A tyrosine on a β-strand of the target, a GRAM domain-containing protein from Shewanella, offers a binder both an aromatic ring to pack against and a hydroxyl group for hydrogen bonding. The site around it includes further strand residues, a few charged side chains and a largely hydrophobic loop. The binder is a helical miniprotein of 93 residues.

Target sequence: MYEIGLSDEVVKSTYATIQKGAFRADGKLWIADDQLHFSPFDKDLGYGPYHIPLADIKGVSKTWGKGAGVIPVTSNAIKVDLVDGKDLSFILASPKEWIKQLS

Starting binder sequence: SQEAAREARMKRRIRIFIKLQKKYGLSPEQAGRAIMRMLRREQAGLAEFEVFMEQYLNDPVFANEVNSMIENYEGDDDLDEDEVAEILALAEQ

The two are predicted to dock like this:
């Protein structure tokens, strides 16, 4: 017996853009170790990293993301509501799958 | 503005995406993968382009609208040939 990768197991991952007002930061979003993680590619922007215990997530819903506004692209984002009343919003592909995973 | 620059970069990526298909014969999947490889190296715009690709590949009405808008777009001559060639090389991997 043995298990080598339990602490490194990634349940789900995607590229994501965190959005806050007019500000956007590109990065990666993933689930591991019973936490939702976001790490911006550019750490100097001050929008992460985040490490959010899944138990602290009150709800997740689909919301509007403002990515590419010139071509008629359906913007996909999720809003992650935290138990402390704060929220985070991420632009990402397949938002229904992420909502299912985090619900 | 940062928003305008971000929008301009996305427009340019979509123009290249269509050019790879129309001029160089790549499938949408091949062109999308090549551009994603470039974006991973640049660490920019990955989520936005993945959202675009998901809709383009799964919604034929949306895809036709994009194709029409780019076919009616003038100024394809302002795309950098060296950049396009680099992206084409990524498609072969």
């Amino acid at each position: 017996m043995y298990e080598i990768g339990l602490s490194d197991e990634v349940v789900k991952s995607t590229y994501a853009t965190i959005q806050k007002g007019a500000f956007r930061a590109d990065g990666k979003l993933w689930i591991a170790d019973d936490q939702l993680h976001f790490s911006p590619f550019d750490k100097d922007l001050g929008y992460g990293p985040y490490h959010i215990p899944l138990a602290d997530i009150k709800g997740v819903s689909k919301t509007w993301g403002k990515g590419a506004g010139v071509i008629p692209v359906t913007s996909n984002a999720i809003k992650v509501d935290l138990v402390d009343g704060k929220d985070l919003s991420f632009i990402l592909a397949s938002p229904k799958e992420w909502i299912k995973q985090l619900s | 503005s940062q928003e305008a620059a971000r929008e301009a970069r996305m427009k340019r990526r979509i123009r290249i995406f269509i050019k790879l298909q129309k001029k160089y014969g790549l499938s949408p999947e091949q062109a999308g993968r090549a551009i994603m490889r470039m974006l991973r190296r640049e660490q920019a715009g990955l989520a936005e382009f993945e959202v675009f690709m998901e809709q383009y590949l799964n919604d034929p009405v949306f895809a036709n609208e994009v194709n029409s808008m780019i076919e009616n777009y003038e100024g394809d001559d302002d795309l950098d040939e060296d950049e396009v060639a680099e992206i084409l090389a990524l498609a072969e991997q």

In the starting design, binder M36, R40 and L46 gather around that tyrosine, target Y15. Binder helix 3 runs past target A16 to N76 and L92–S94, while helices 1 and 4 meet the target loop from A68 to V73. All structures and outcomes described here are computed predictions, evaluated at the interface, and none is a measurement. Each variant is built on and compared with the template, the best design up to that point.

## Variant 1: R40E

R40E ranks better than the starting design and becomes the template. The arginine, on binder helix 2, only packs against target Y15, whereas glutamate both packs and forms a hydrogen bond. A carboxylate is a good acceptor for a tyrosine hydroxyl, and this bond plausibly outweighs the loss of contact between binder M10 and target A68.

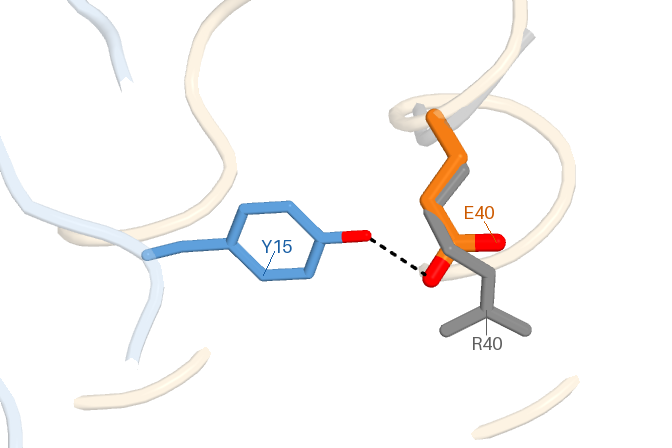
R40E beside target Y15, with the old side chain in gray, the new one in orange and the target residue in blue. The close-ups each come from a single predicted structure, whose polar contacts are dashed; some don't hold up in repeat predictions, and the text doesn't count them.

## Variant 2: R6V+E54K

With R6V+E54K, predicted affinity falls sharply, and neither mutation is kept. In the template, R6 on helix 1 lies against target R24 and forms a salt bridge with target D26, while E54 on helix 3 hydrogen-bonds to the backbone and side chain of target S94. The variant cannot be placed reliably on the target. Valine has no charge and lysine cannot accept these hydrogen bonds, so either change could be responsible.

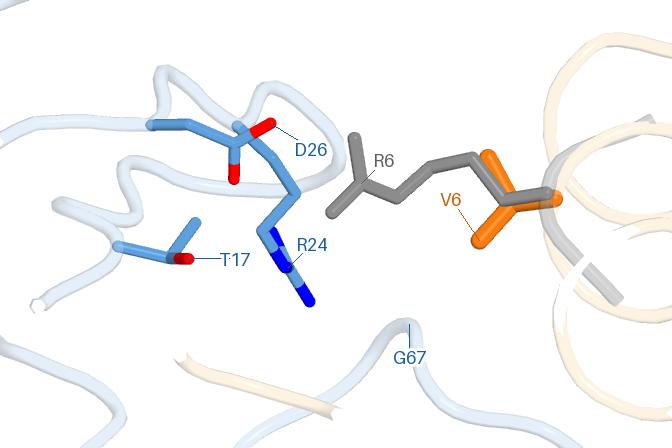
R6V, overlaid on the template's pose, with target T17, R24, D26 and G67.

## Variant 3: Q43G

Q43G scores below the template and is set aside. Q43, in the loop between binder helices 2 and 3, rests on target F41; glycine only grazes target F41 and D26. Binder E48 also comes close to target D26, pairing like charges. Lost packing on the aromatic ring is the simplest explanation, perhaps compounded by a more flexible loop.

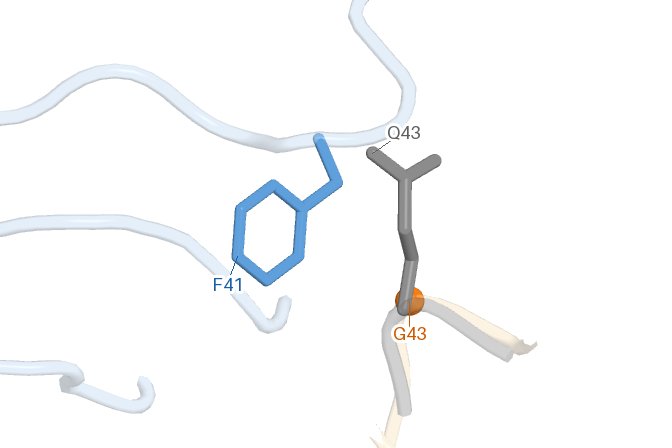
Q43G next to target F41.

## Variant 4: V51E

V51E ranks far worse, leaving the template unchanged. The valine, on binder helix 3, nestles against target N76, L92 and A93, and with glutamate there is no dependable model of the complex. A longer, charged side chain probably fits poorly in this mostly nonpolar spot, where it would have to shed its water.

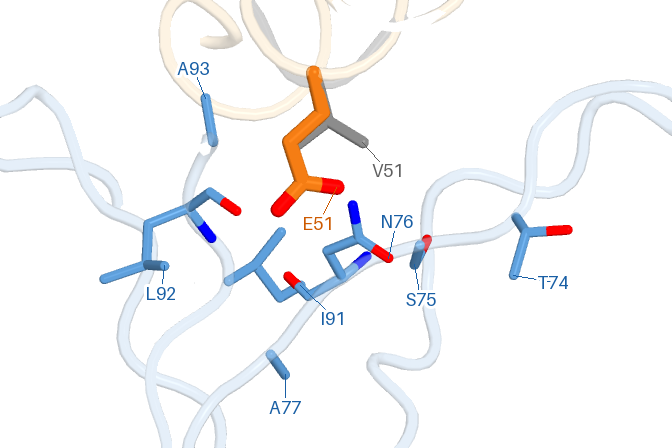
V51E superimposed on the template's pose, among target residues including N76, I91, L92 and A93.

## Variant 5: E50Q

Predicted affinity rises with E50Q, which joins R40E in the template. Both glutamate and glutamine at this helix 3 position pack against target Y15, and a salt bridge appears elsewhere, between binder E3 and target K66. The local contact does not explain the gain. One possibility is that a neutral amide is more comfortable beside a ring already approached by the negative charge of binder E40.

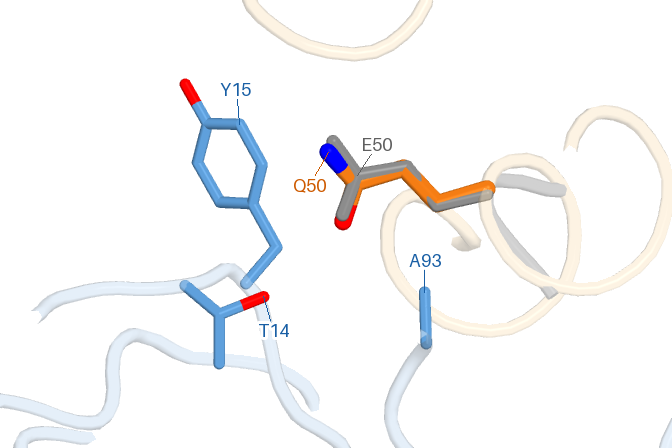
E50Q with target T14, Y15 and A93.

## Variant 6: Q43V

The Q43V variant is predicted to bind much more weakly, so glutamine stays. Valine still touches target F41, but binder Q50 loses its contact with target Y15. Merely reaching the phenylalanine thus seems insufficient. A β-branched residue may strain the binder loop and shift the adjoining helix, which could explain a heavier penalty than glycine incurs.

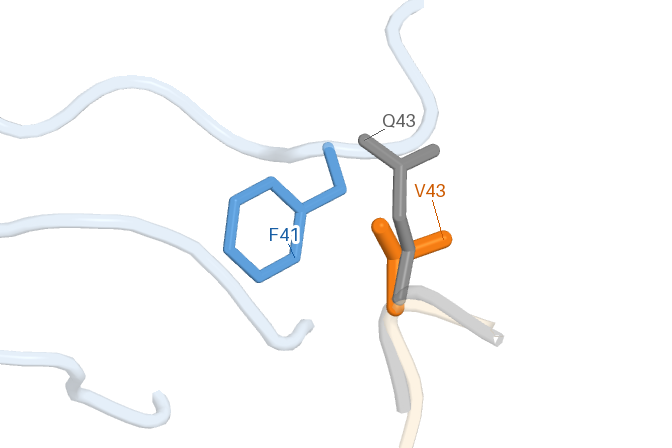
Q43V beside target F41.

## Variant 7: E54R

E54R scores far below the template and is dropped. Binder E54 packs against target A93 and S94 and hydrogen-bonds to the serine's backbone and side chain; the arginine variant has no reliably predicted binding mode. This single mutation shows that position 54 is sensitive in its own right, probably because a bulky hydrogen-bond donor cannot stand in for an acceptor.

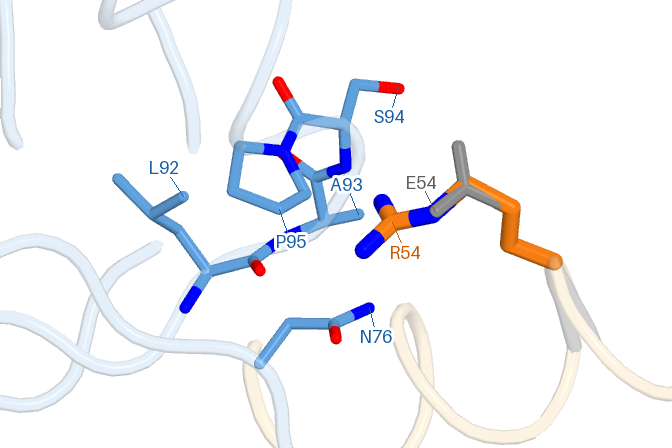
E54R laid onto the template's pose, near target N76 and L92–P95.

## Variant 8: E7I+Q43S

E7I+Q43S ranks worse, and the template stands. On binder helix 1, E7 only brushes target G69 and V70, and isoleucine remains just as peripheral while also reaching target A68. Binder S43 keeps contact with target F41. Elsewhere, binder F52 gains packing on target V73, and the salt bridge from binder E3 to target K66 disappears. The other variants at position 43 make serine a suspect, but the two effects cannot be separated.

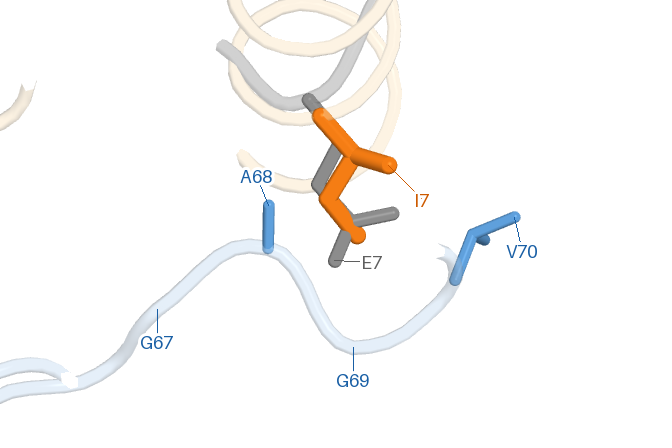
E7I alongside target G67, A68, G69 and V70.

## Variant 9: A47N

Predicted affinity falls steeply with A47N, which is not retained. The methyl group of A47, on binder helix 3, sits against target A16, and the asparagine variant yields no trustworthy pose. Contact between alanines implies that helix and strand approach closely, probably leaving no room for a larger, polar amide.

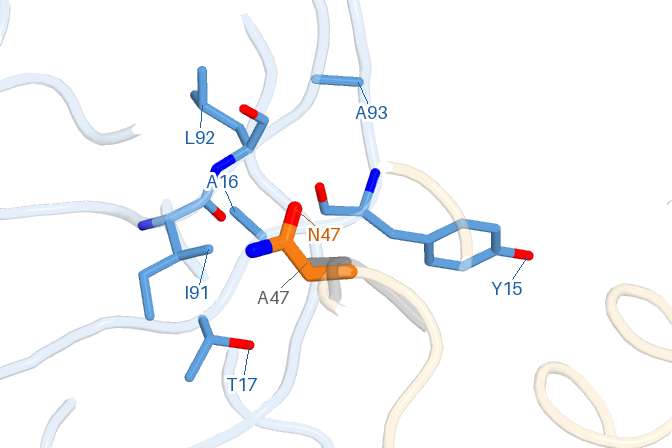
A47N placed on the template's pose, with target Y15–T17 and I91–A93.

## Variant 10: A47M

A47M ranks far worse than the template, which keeps its alanine. The close contact with target A16 again gives way to an uncertain placement of the binder. Because methionine is nonpolar and flexible, its result alongside that of asparagine points to size, more than polarity, as the likely constraint.

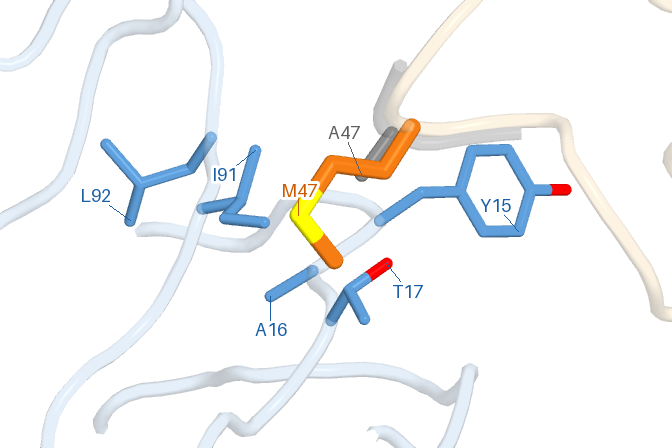
A47M overlaid on the template's pose, with target Y15–T17, I91 and L92.

## Variant 11: E54V

With E54V, the binder is predicted to bind far more weakly, and the mutation is discarded. A valine side chain cannot reproduce the glutamate's hydrogen bonds to target S94, and the complex is not modelled with confidence. Since a small neutral residue also fares badly, the arginine result is unlikely to reflect bulk or positive charge alone. What the two share is the loss of the carboxylate.

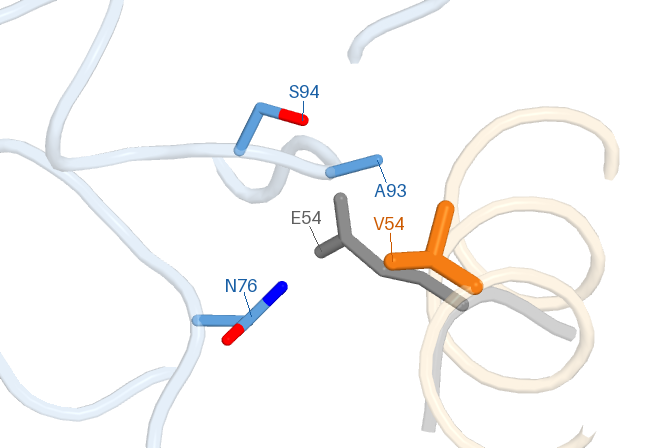
E54V near target N76, A93 and S94.

## Variant 12: Q43G

Q43G, now made on a template containing E50Q, again scores lower and is left out. As before, firm packing on target F41 is reduced to glancing contact with target F41 and D26. No new approach of like charges accompanies it this time, which strengthens the inference that the cost comes from removing the glutamine side chain.

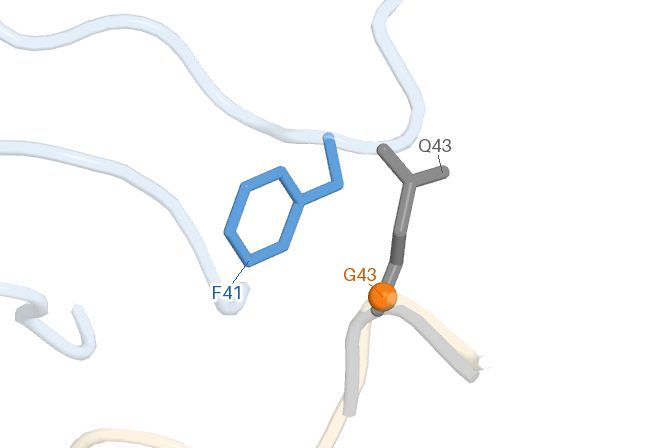
Q43G and target F41.

## Variant 13: E65I

E65I scores above the template and is carried forward. On binder helix 4, old and new side chains alike only skim target P72. Meanwhile, binder V51 loses contact with target A93, and binder M69 with target P72, so the contacts do not account for the improvement. A nonpolar residue may simply be a better neighbour for this hydrophobic target loop than a charged one.

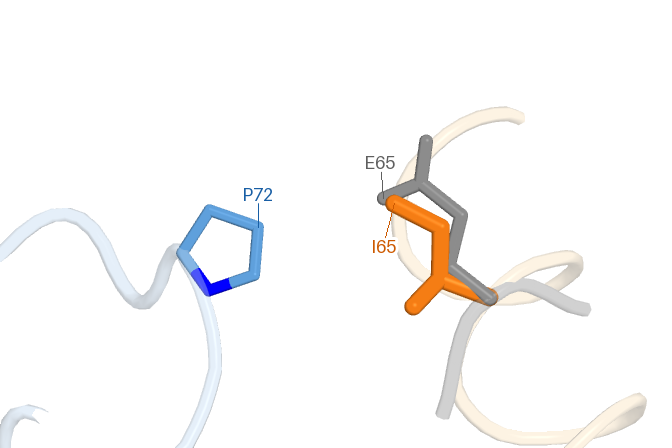
E65I beside target P72.

## Variant 14: V51A

V51A brings a large fall in predicted affinity, so valine remains. In the current template, V51 packs against target L92, whereas alanine touches target A93 instead. The surroundings also adjust: target Y15 gains binder A47 as a contact but loses binder Q50, binder R6 nears the like-charged target R24, and binder E48 is no longer close to target D26. Taken with V51E, this suggests that position 51 needs enough nonpolar volume to fill its space.

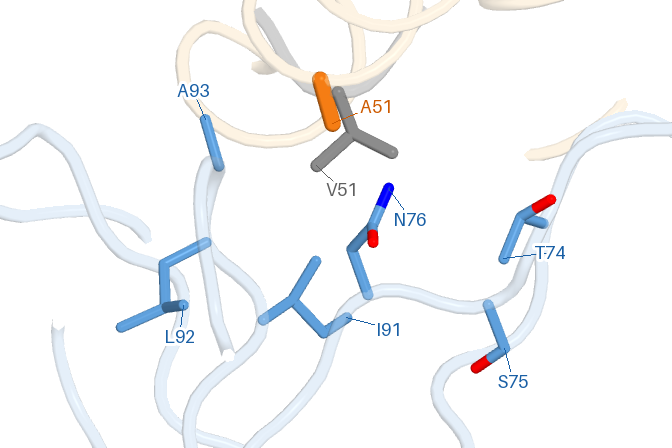
V51A among target T74–N76 and I91–A93.

## Variant 15: A47F

A47F scores far below the template and is not adopted. An aromatic ring replaces the methyl group that meets target A16, and no credible bound arrangement emerges. An amide, a flexible thioether and a ring all give the same result, consistent with a gap that admits only a very small side chain.

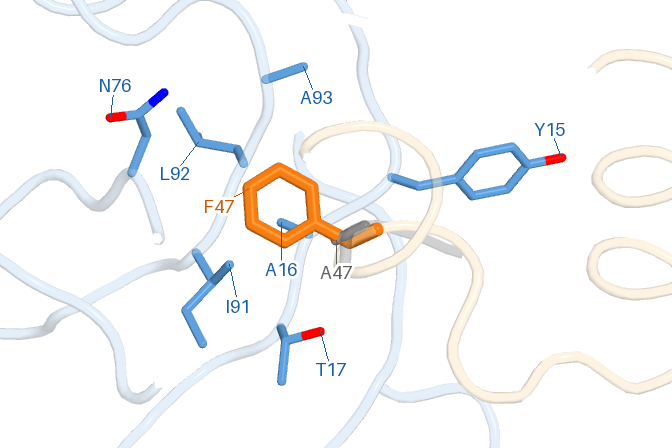
A47F superimposed on the template's pose, with target Y15–T17, N76 and I91–A93.

## Variant 16: E3Q

Predicted affinity is essentially unchanged by E3Q, and the template stays as it is. E3, near the start of binder helix 1, packs against target K66 and forms a salt bridge with it. Glutamine preserves the packing without the charge pair. The salt bridge therefore appears to contribute little, as is common for ion pairs exposed to water.

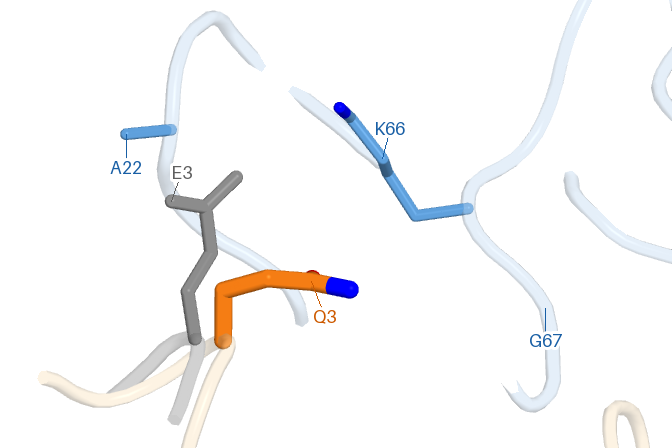
E3Q with target A22, K66 and G67.

## Variant 17: Q2D+K11F

The Q2D+K11F variant ranks worse, and both of these helix 1 mutations are dropped. Binder Q2 hydrogen-bonds to the backbone of target R24, while the shorter aspartate makes no consistent contact. Lysine and phenylalanine at binder position 11 both lie against target V70, and binder M10 loses its contact with target A68. The missing hydrogen bond is a plausible cause, although a cost from the bulkier ring cannot be excluded.

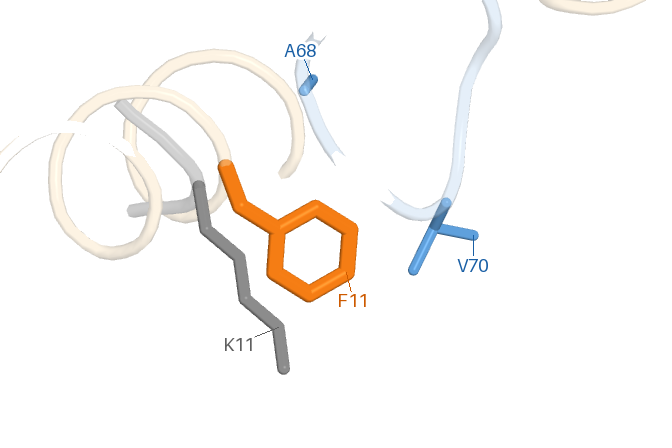
K11F next to target A68 and V70.

## Variant 18: E40K

E40K lowers predicted affinity, so glutamate is retained. Lysine still packs against target Y15 but forms no hydrogen bond to it, much like the original arginine. Both positive residues rank behind glutamate, supporting the view that the tyrosine favors an acceptor at binder position 40.

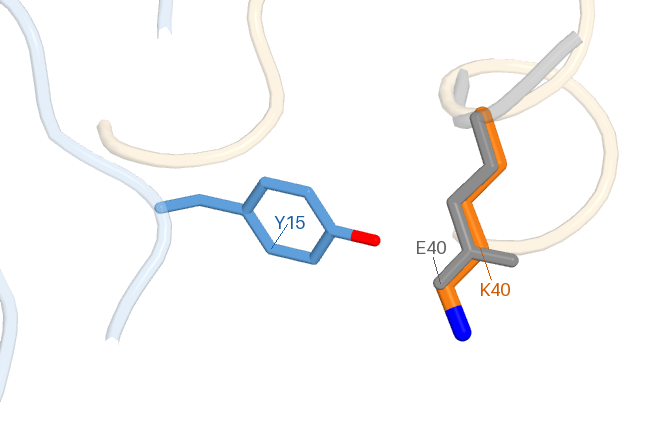
E40K beside target Y15.

## Variant 19: E3L+F62I

E3L+F62I is predicted to bind more tightly and becomes the template. Binder position 3 trades its packing and salt bridge with target K66 for packing on target A22 and R24. On binder helix 4, F62 spans target I71, P72 and V73, whereas the smaller isoleucine touches only V73. Binder A47 gains contact with target Y15 and binder Q55 with target V73, while binder M10 leaves target A68. New hydrophobic packing or a subtle reseating of the helices could explain the gain, and neither mutation can be credited alone.

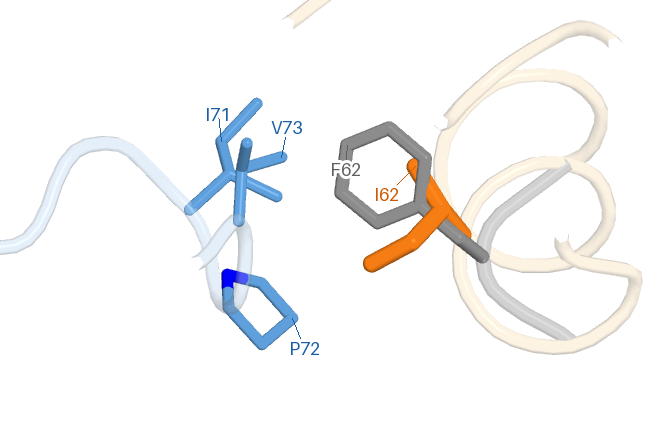
F62I alongside target I71, P72 and V73.

## The resulting design and what the predictions favor

Variant 19 is the best design overall. It carries E3L+R40E+E50Q+F62I+E65I, ranks far better than the starting design and has a confidently predicted interface.

Final binder sequence: SQLAAREARMKRRIRIFIKLQKKYGLSPEQAGRAIMRMLEREQAGLAEFQVFMEQYLNDPVIANIVNSMIENYEGDDDLDEDEVAEILALAEQ

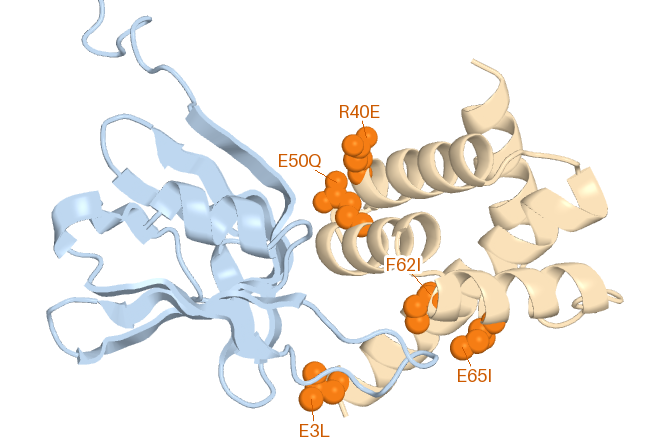
The whole final complex, with the target in pale blue, the binder in pale orange and the side chains that differ from the start as orange spheres.

The predictions place the heart of the interface on binder helix 3. They favor a very small residue, alanine, at position 47 against target A16; a medium-sized hydrophobic one, valine, at 51 against target N76, L92 and A93; and glutamate at 54 to hydrogen-bond with target S94. Around target Y15, they prefer glutamate as an acceptor at binder position 40 and neutral glutamine at 50. Against target F41, glutamine at binder position 43 outranks every alternative tried.

The flanks appear more adaptable. Isoleucine is favored over glutamate at binder position 65, beside the target's hydrophobic loop, and leucine at 3 with isoleucine at 62 is favored as a pair. The salt bridge to target K66 seems dispensable. Binder Q2 and R6, which engage target R24 and D26, are reasonable to keep, although each is tested only in a double mutant.

The changes to avoid are added bulk at binder position 47, a charge or a smaller side chain at 51, loss of the carboxylate at 54, glycine or valine at 43, and a positive residue at 40. Overall, the predictions favor a helix fitted closely to the target's surface, with hydrogen-bond acceptors facing target Y15 and S94 and nonpolar side chains along the hydrophobic loop.